# A nanobody against Glutaredoxin 2

The target is Glutaredoxin 2 (Modular protein) from Actinomycetes, possibly a single domain of it.

Target sequence: MTVVTLLTQTSCSFCEQAKETLAQLSQEQEFETEEISLETEEGRALGERHGVLFAPGILVDGDFFSFGRLSERKLRRELQRRDDAPHDHRGTSWGWRRSSS

Starting nanobody, numbered sequentially along the chain: EVQLVESGGGLVQPGGSLRLSCAASGFTISSYDMSWVRQAPGKGLEWIGRIDPKGNTEYNPSLESLVTISRDNSKNTLYLQMNSLRAEDTATYYCARIGDYDDDDDEGGGIAVWGQGTTVTVSS

In silico complex, binder last:
């Protein structure tokens, strides 16, 4: 199960927009969401590690995806790529991971 | 060359007010989400607020009553008005352009443009 982690702050309209985007994408694909506040020690550490300068930060299965304004198109593509990747182990996964790194 | 230059920092007394400026060159500020962020000594980054292309503003709730973000599109300049300053407002203040690069095919996560920062010290 893919987990999309949202690193948030209080009073954050980009975070609200990101939540709306995740809600829409959940109608197309199955994934879990979690929210970690950047105002906690854990959230701050994650934000610093991944270069998240302001909310929201987006991680997909713990991998940095983006910060700031979330692109629905790019996230949909990444979620679809992960759906395809677990089916085949023969380096197909590393090909799609190459585009993520 | 795309550039942001903050100015207006300095020493102020508690209870005072200060307006910081951010002069932009190489791009039109009204076409982007613009933000102010600060970093106090020994602390992480703290988001202050932003202004979007339509002129809507959003603030960190803990600072909302103390700060106002505005811009003058004819001068291509972003402002941060700070009032009722206290010692905890001592920080380096940065303006930043929030990137729209993630509309491209490239999957870069990141920041578009930073200023060099301007330092505000609140001390009696």
């Amino acid at each position: 199960m893919t987990v999309v982690t949202l690193l948030t702050q209080t009073s954050c309209s980009f975070c609200e927009q990101a939540k709306e985007t995740l809600a829409q994408l959940s109608q197309e694909q199955e994934f879990e969401t979690e929210e970690i506040s950047l105002e906690t020690e854990e959230g701050r550490a994650l934000g610093e590690r991944h270069g998240v300068l302001f909310a929201p930060g987006i991680l997909v299965d713990g991998d940095f995806f983006s910060f700031g304004r979330l692109s629905e198109r790019k996230l949909r593509r990444e979620l679809q790529r992960r759906d395809d990747a677990p089916h085949d182990h023969r380096g197909t996964s590393w090909g799609w991971r190459r585009s993520s790194s | 060359e795309v550039q942001l230059v903050e100015s207006g920092g300095g020493l102020v007394q508690p209870g005072g007010s200060l307006r910081l400026s951010c002069a932009a060159s190489g791009f039109t500020i009204s076409s982007y989400d613009m933000s102010w962020v600060r970093q106090a000594p020994g602390k992480g980054l703290e988001w202050i607020g932003r202004i979007d292309p339509k002129g809507n503003t959003e603030y960190n709730p803990s600072l909302e009553s103390l700060v106002t973000i505005s811009r003058d599109n004819s001068k291509n300049t972003l402002y941060l008005q700070m009032n009722s300053l206290r010692a905890e407002d001592t920080a380096t203040y940065y303006c930043a352009r929030i990137g729209d690069y993630d509309d491209d095919d490239d999957e870069g996560g990141g920041i578009a443009v930073w200023g060099q920062g301007t330092t505000v010290t609140v001390s009696s």

All structures and effects described here are predictions from a structural model, unverified by measurement.

## The CDR3 loop and the CDR2 contacts

Of the starting design, which is the running best, and the G109S variant, the starting design is the better predicted binder. Gly109 in CDR3 only grazes the target's Phe67, and the serine variant has no reliable bound pose. The loop may need glycine's small size or backbone freedom here.

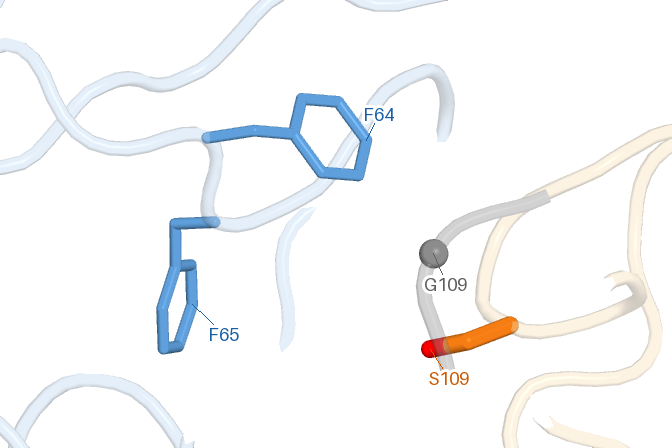
G109S overlaid on the earlier pose near target Phe64 and Phe65, with the old residue gray, the new orange and the target blue. In every panel, a dashed line is a polar contact in that particular model; the text follows the consensus of the predictions, so the two can differ.

In terms of predicted binding, D102E is a step backward from the running best. Asp102 in CDR3 lightly touches the target's Ser71 and Lys74. Glutamate keeps the charge, yet the variant cannot be placed with confidence, which suggests that length matters.

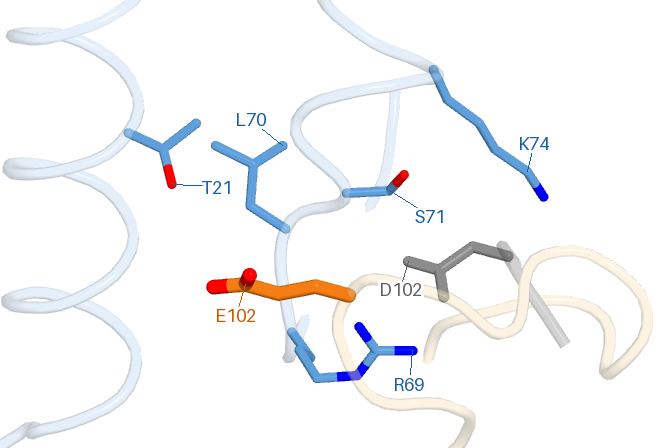
D102E overlaid on the earlier pose near target Ser71 and Lys74.

The pair E58I and I98W is classed as reducing predicted affinity. Glu58 in CDR2 hydrogen-bonds to the backbone of target Cys12 and Ser13 and to the Ser13 side chain, while Ile98 in CDR3 rests against target Phe14 and Phe54. An isoleucine side chain cannot make those bonds, and tryptophan may crowd the rings. No dependable pose emerges, and either change could be responsible.

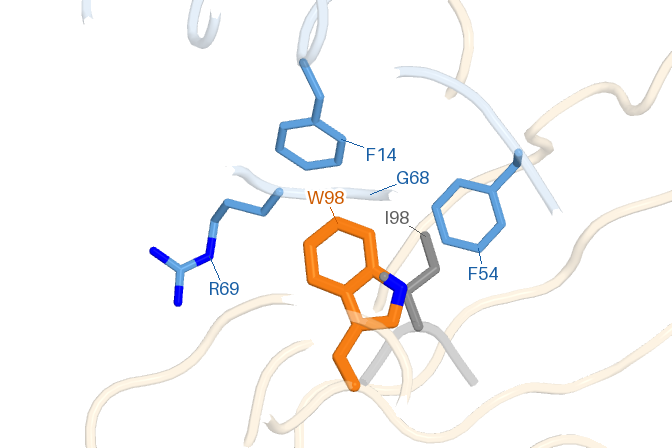
I98W beside target Phe14 and Phe54.

The model's read on D100Y with G110F is a probable loss in affinity. In CDR3, Asp100 brushes the target's Arg69 and Gly110 its Phe67. Aromatic rings could in principle enlarge such marginal contacts, but the variant finds no settled position. Lost charge and added bulk are both possible causes.

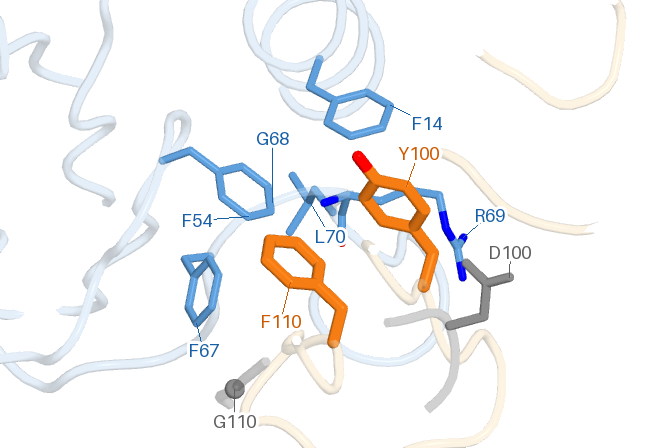
D100Y and G110F overlaid on the earlier pose near target Phe67 and Arg69.

Between the running best and the D100E variant, the prediction favors the running best. The charge near target Arg69 is preserved, but the pose becomes uncertain. The faint original contact does not explain the loss.

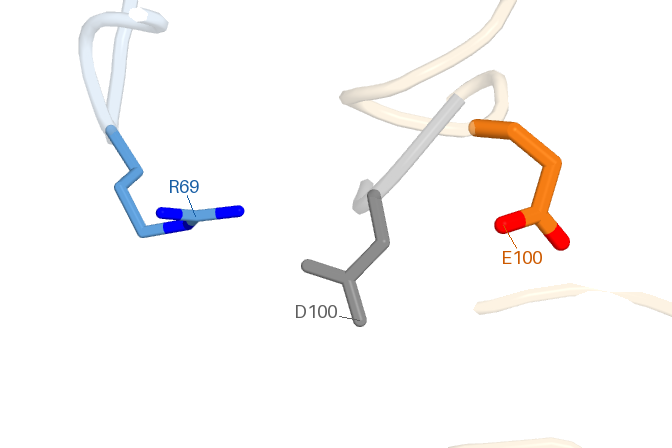
D100E beside target Arg69.

For modelled binding, R50E is a setback. Arg50 in CDR2 hydrogen-bonds to the target's Ser13 and lies against its Phe14. Glutamate is shorter, opposite in charge and normally unable to donate a side-chain hydrogen bond, which may be why no clear complex forms.

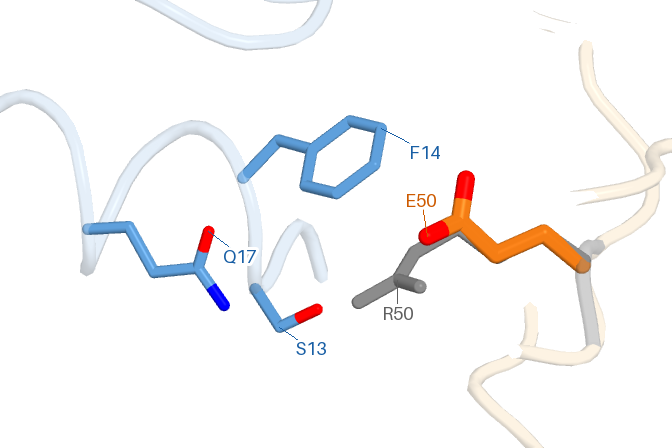
R50E overlaid on the earlier pose near target Ser13 and Phe14.

## CDR3 along target Lys74, and the flanking contacts

D105I with D106I is computed to be affinity-reducing. In CDR3, Asp105 has no lasting target contact, and Asp106 bonds to the target's Lys74 through its own backbone. The variant has no trustworthy pose; plausibly, branched hydrophobic residues suit this basic surface less well than acidic ones.

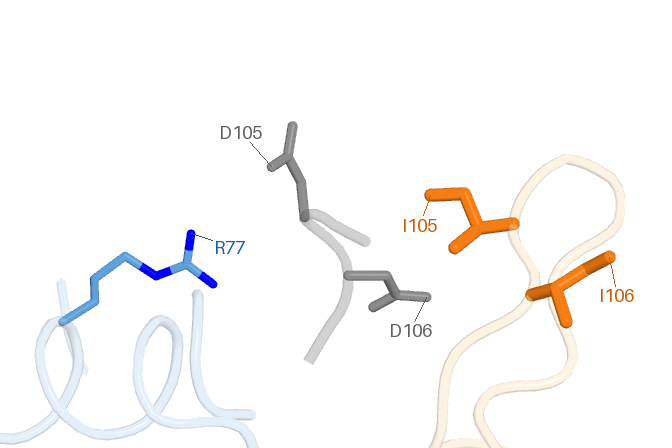
D105I and D106I overlaid on the earlier pose near target Arg77.

Y101F with I111F reads as a probable loss in predicted affinity. In CDR3, the backbone of Tyr101 bonds to target Lys74, and Ile111 nestles against target Leu53 and Phe67. One change removes a hydroxyl and the other puts a larger, flat ring into a hydrophobic contact. The pose is unresolved, and their effects cannot be separated.

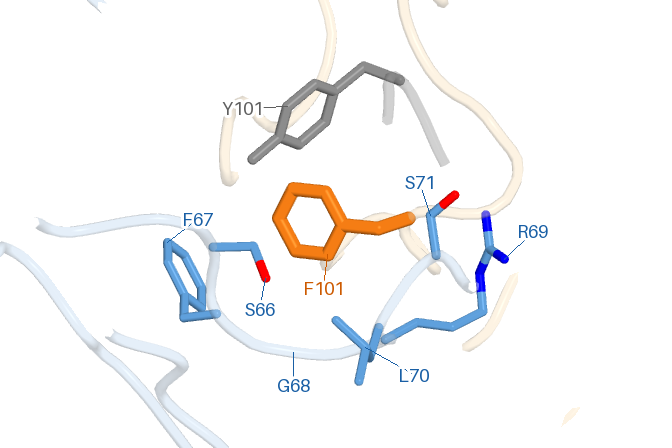
Y101F overlaid on the earlier pose along target Ser66 to Ser71.

Of the running best and the variant with I98L and G109S, the running best is expected to bind better. Leucine reshapes the side chain that meets target Phe14 and Phe54, serine replaces the glycine near target Phe67, and no firm placement results. Since G109S is unfavorable alone, this says little about leucine.

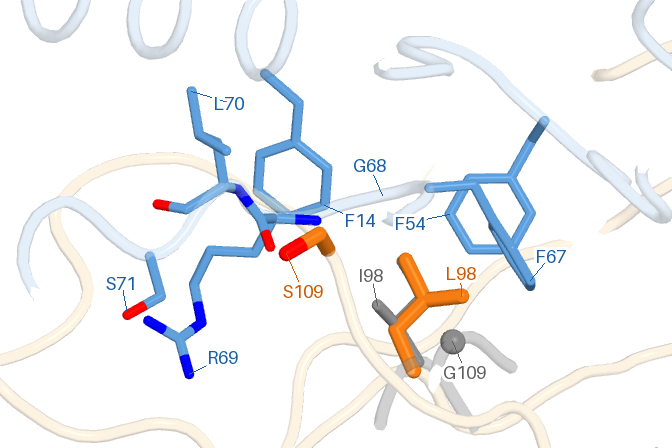
I98L and G109S overlaid on the earlier pose near target Phe14, Phe54 and Phe67.

In predicted binding, E58R falls behind the running best. The binder's Glu58 meets target Cys12 and Ser13 at the start of a helix, where exposed backbone NH groups typically welcome a carboxylate. Arginine offers donors and a positive charge instead, a likely reason that the variant lacks a convincing pose.

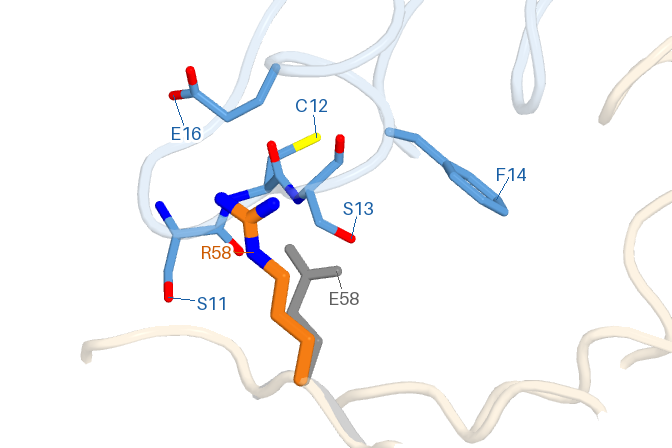
E58R overlaid on the earlier pose near target Cys12 and Ser13.

The model classes D102Y as affinity-reducing. The light touch of Asp102 on target Ser71 and Lys74 gives way to an ill-defined complex. With both glutamate and tyrosine disfavored, this binder position seems to prefer a short side chain.

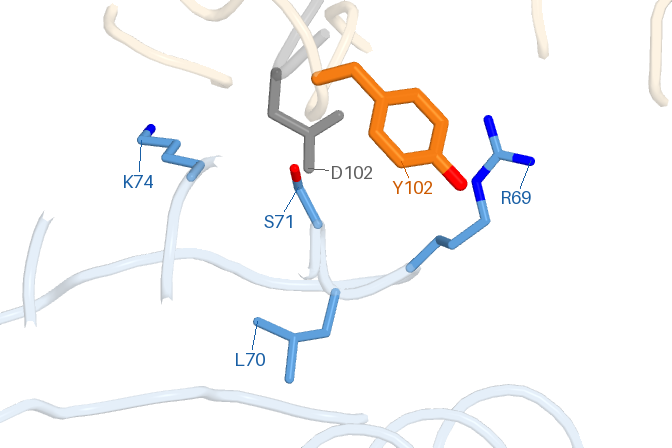
D102Y beside target Ser71 and Lys74.

D104Y probably costs affinity, by the model's reading. Asp104 in CDR3 bonds to target Lys74 through its backbone, which tyrosine could also do, yet the variant has no secure pose. The aspartate may contribute through charge or loop shape.

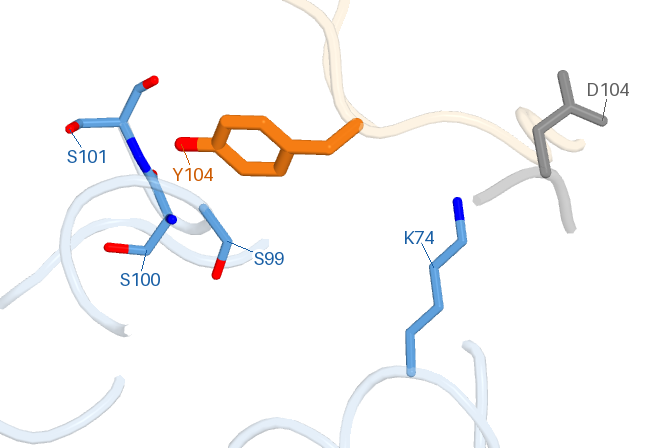
D104Y overlaid on the earlier pose near target Lys74 and Ser99 to Ser101.

Of the running best and the D106E variant, the better predicted binder is the variant, and Glu106 is carried forward. Its backbone bonds to target Lys74 just as that of Asp106 does, while the binder's framework Leu45 loses its contact with target Leu53. A longer acidic side chain may suit the basic surroundings, but the contacts do not explain the gain.

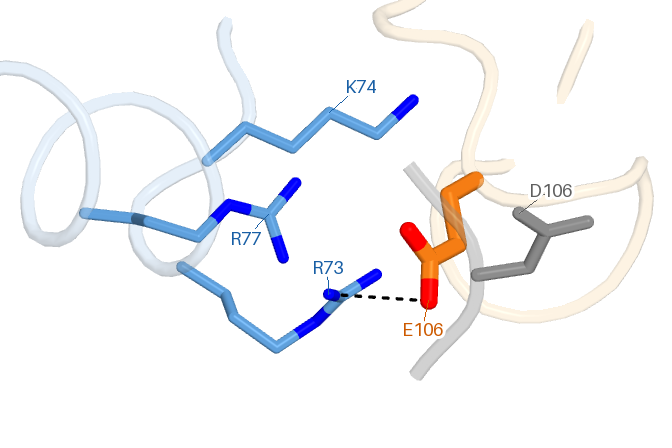
D106E near target Arg73, Lys74 and Arg77, with the old binder overlaid on the new pose.

## Around target Phe14 and Phe54

In terms of predicted binding, D33V with E58N is a long step backward. In the running best, Asp33 in CDR1 leans on target Phe14 and forms a salt bridge with target Arg69, while Glu58 lies against target Cys12 and Ser13 and hydrogen-bonds to the latter. The variant gives up both carboxylates and has no reliable pose. Valine cannot form the bridge, and asparagine may be a poorer partner for the helix end, but neither effect is isolated.

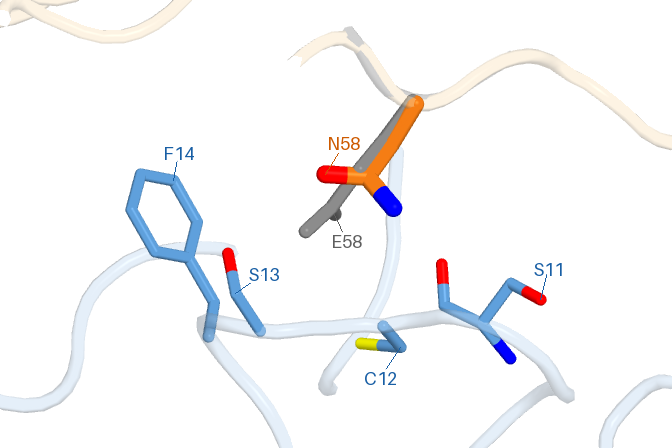
E58N overlaid on the earlier pose near target Cys12 and Ser13.

I98E is predicted to be affinity-enhancing and joins Glu106 in the running best. Ile98 touches target Phe14 and Phe54, whereas Glu98 keeps only Phe54. Elsewhere, the binder's Arg50 gains contact with target Phe54, and its Tyr101 gains contact with target Leu70 and a backbone bond to target Lys74. The binder's Asp33 leaves target Phe14, and its Gly99 loses a backbone bond to target Arg69.

Glutamate can lay its methylene groups against a ring while leaving its charged end free. The benefit may come from added negative charge near target Arg69 or from the wider resettling of the interface.

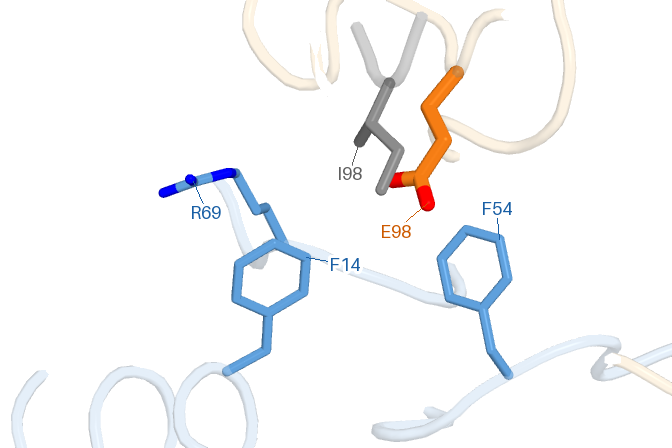
I98E beside target Phe14, Phe54 and Arg69.

## CDR3 from target Phe67 to Lys74

The read on E106V is probably no real difference in predicted affinity, so the running best keeps Glu106. Valine makes the same backbone hydrogen bond to target Lys74. In this setting, the contact appears not to need an acidic side chain.

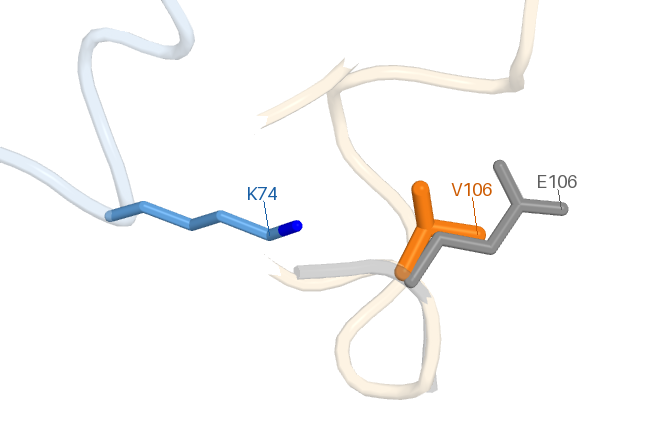
E106V beside target Lys74.

Of the running best and the G110W variant, the running best is by far the better predicted binder. Gly110 in CDR3 just reaches target Phe54 and Phe67, and with tryptophan no credible pose remains. There is probably too little room for an indole, or the loop needs glycine's flexibility. Either would fit the earlier variant containing G110F.

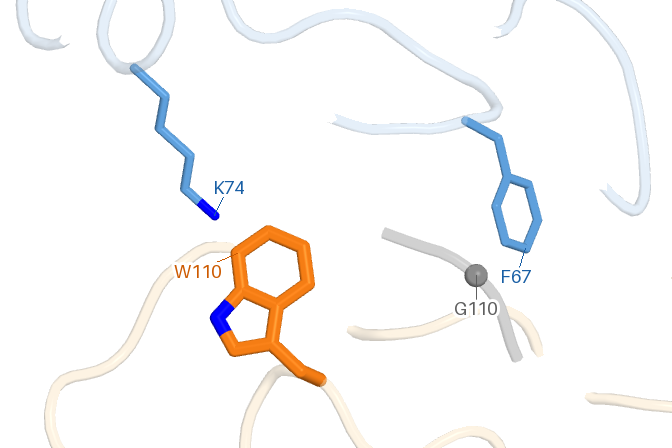
G110W overlaid on the earlier pose near target Phe67 and Lys74.

In modelled binding, Y101P with E106D is an improvement, and both changes enter the running best. The binder's Tyr101 lies across target Arg69, Leu70 and Ser71; proline gives up Leu70 but keeps the others and the backbone bond to target Lys74. The restored Asp106 also keeps its backbone bond to that lysine, while the binder's Asp104 loses a salt bridge with target Arg77.

Proline can still accept a hydrogen bond at its carbonyl, and its ring may hold CDR3 near the bound shape. That is an inference, since neither change is tested alone in this background.

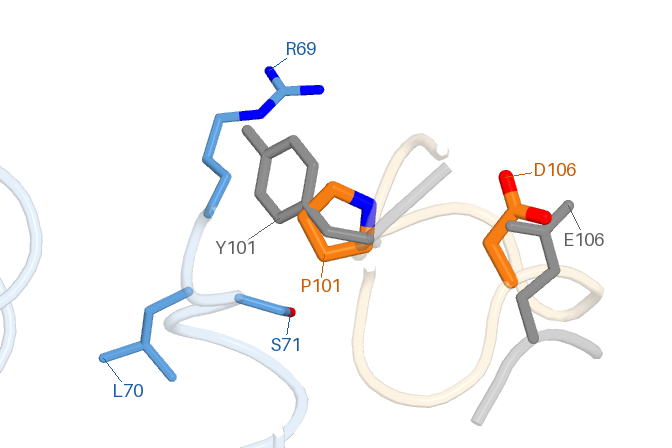
Y101P and E106D with target Arg69, Leu70 and Ser71.

P101N with G108L is classed as strongly reducing predicted affinity. In the running best, Pro101 rests on target Arg69 and Ser71 and bonds to target Lys74, and Gly108 pairs its backbone with that of target Phe67, a strand residue. The variant cannot be reliably positioned. Asparagine may loosen the loop, leucine may obstruct the close backbone approach, or both.

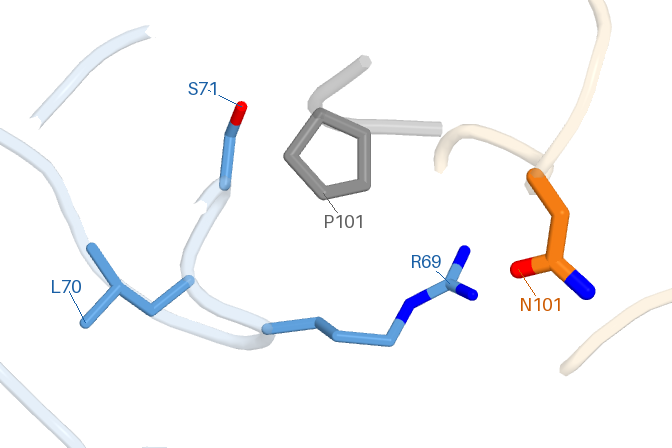
P101N overlaid on the earlier pose near target Arg69, Leu70 and Ser71.

## The interface as a whole

The best design of the series differs from the start by I98E and Y101P, with position 106 back at aspartate. It is predicted to bind far better than the start, through a confidently modelled interface.

Final sequence: EVQLVESGGGLVQPGGSLRLSCAASGFTISSYDMSWVRQAPGKGLEWIGRIDPKGNTEYNPSLESLVTISRDNSKNTLYLQMNSLRAEDTATYYCAREGDPDDDDDEGGGIAVWGQGTTVTVSS

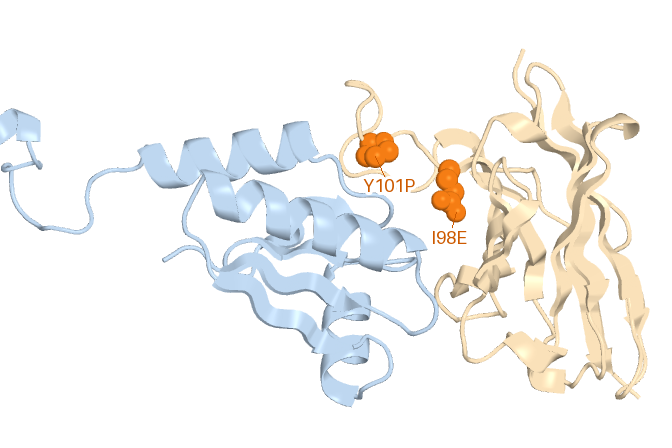
The final complex, with the target pale blue, the binder pale orange and the side chains that differ from the start as orange spheres.

The predictions favor a binder that covers the target's hydrophobic patch of Phe14, Leu53 and Phe54. Framework Val37 and Trp47 share this work with Arg50, Glu98 and Ile111, and at binder position 98 glutamate is preferred to isoleucine despite the aromatic neighbors. In CDR2, they favor the long, basic Arg50 and a carboxylate at position 58 to meet the helix beginning at target Ser13. Framework Pro61, never varied, rests against target Gln9 and Glu39.

Along target Phe67 to Lys74, they favor an acidic CDR3 that presents its backbone. The binder's Pro101, Asp103 and Asp106 bond to target Lys74 in this way, and Gly108 pairs with target Phe67. Among the binder's side chains, Asp102 hydrogen-bonds to target Ser71 and Asp104 forms a salt bridge with target Arg73. Short aspartates are preferred at 100 and 102, whereas 106 is more permissive, accepting aspartate, glutamate or valine in the later backgrounds.

The predictions disfavor charge reversal at binder positions 50 and 58, tyrosine in place of the CDR3 aspartates tested, and side chains on the glycines at 108 to 110, although the evidence for 108, and for tyrosine at 100, comes only from paired changes. On this target, a residue that only grazes the surface is seldom one that benefits from being larger.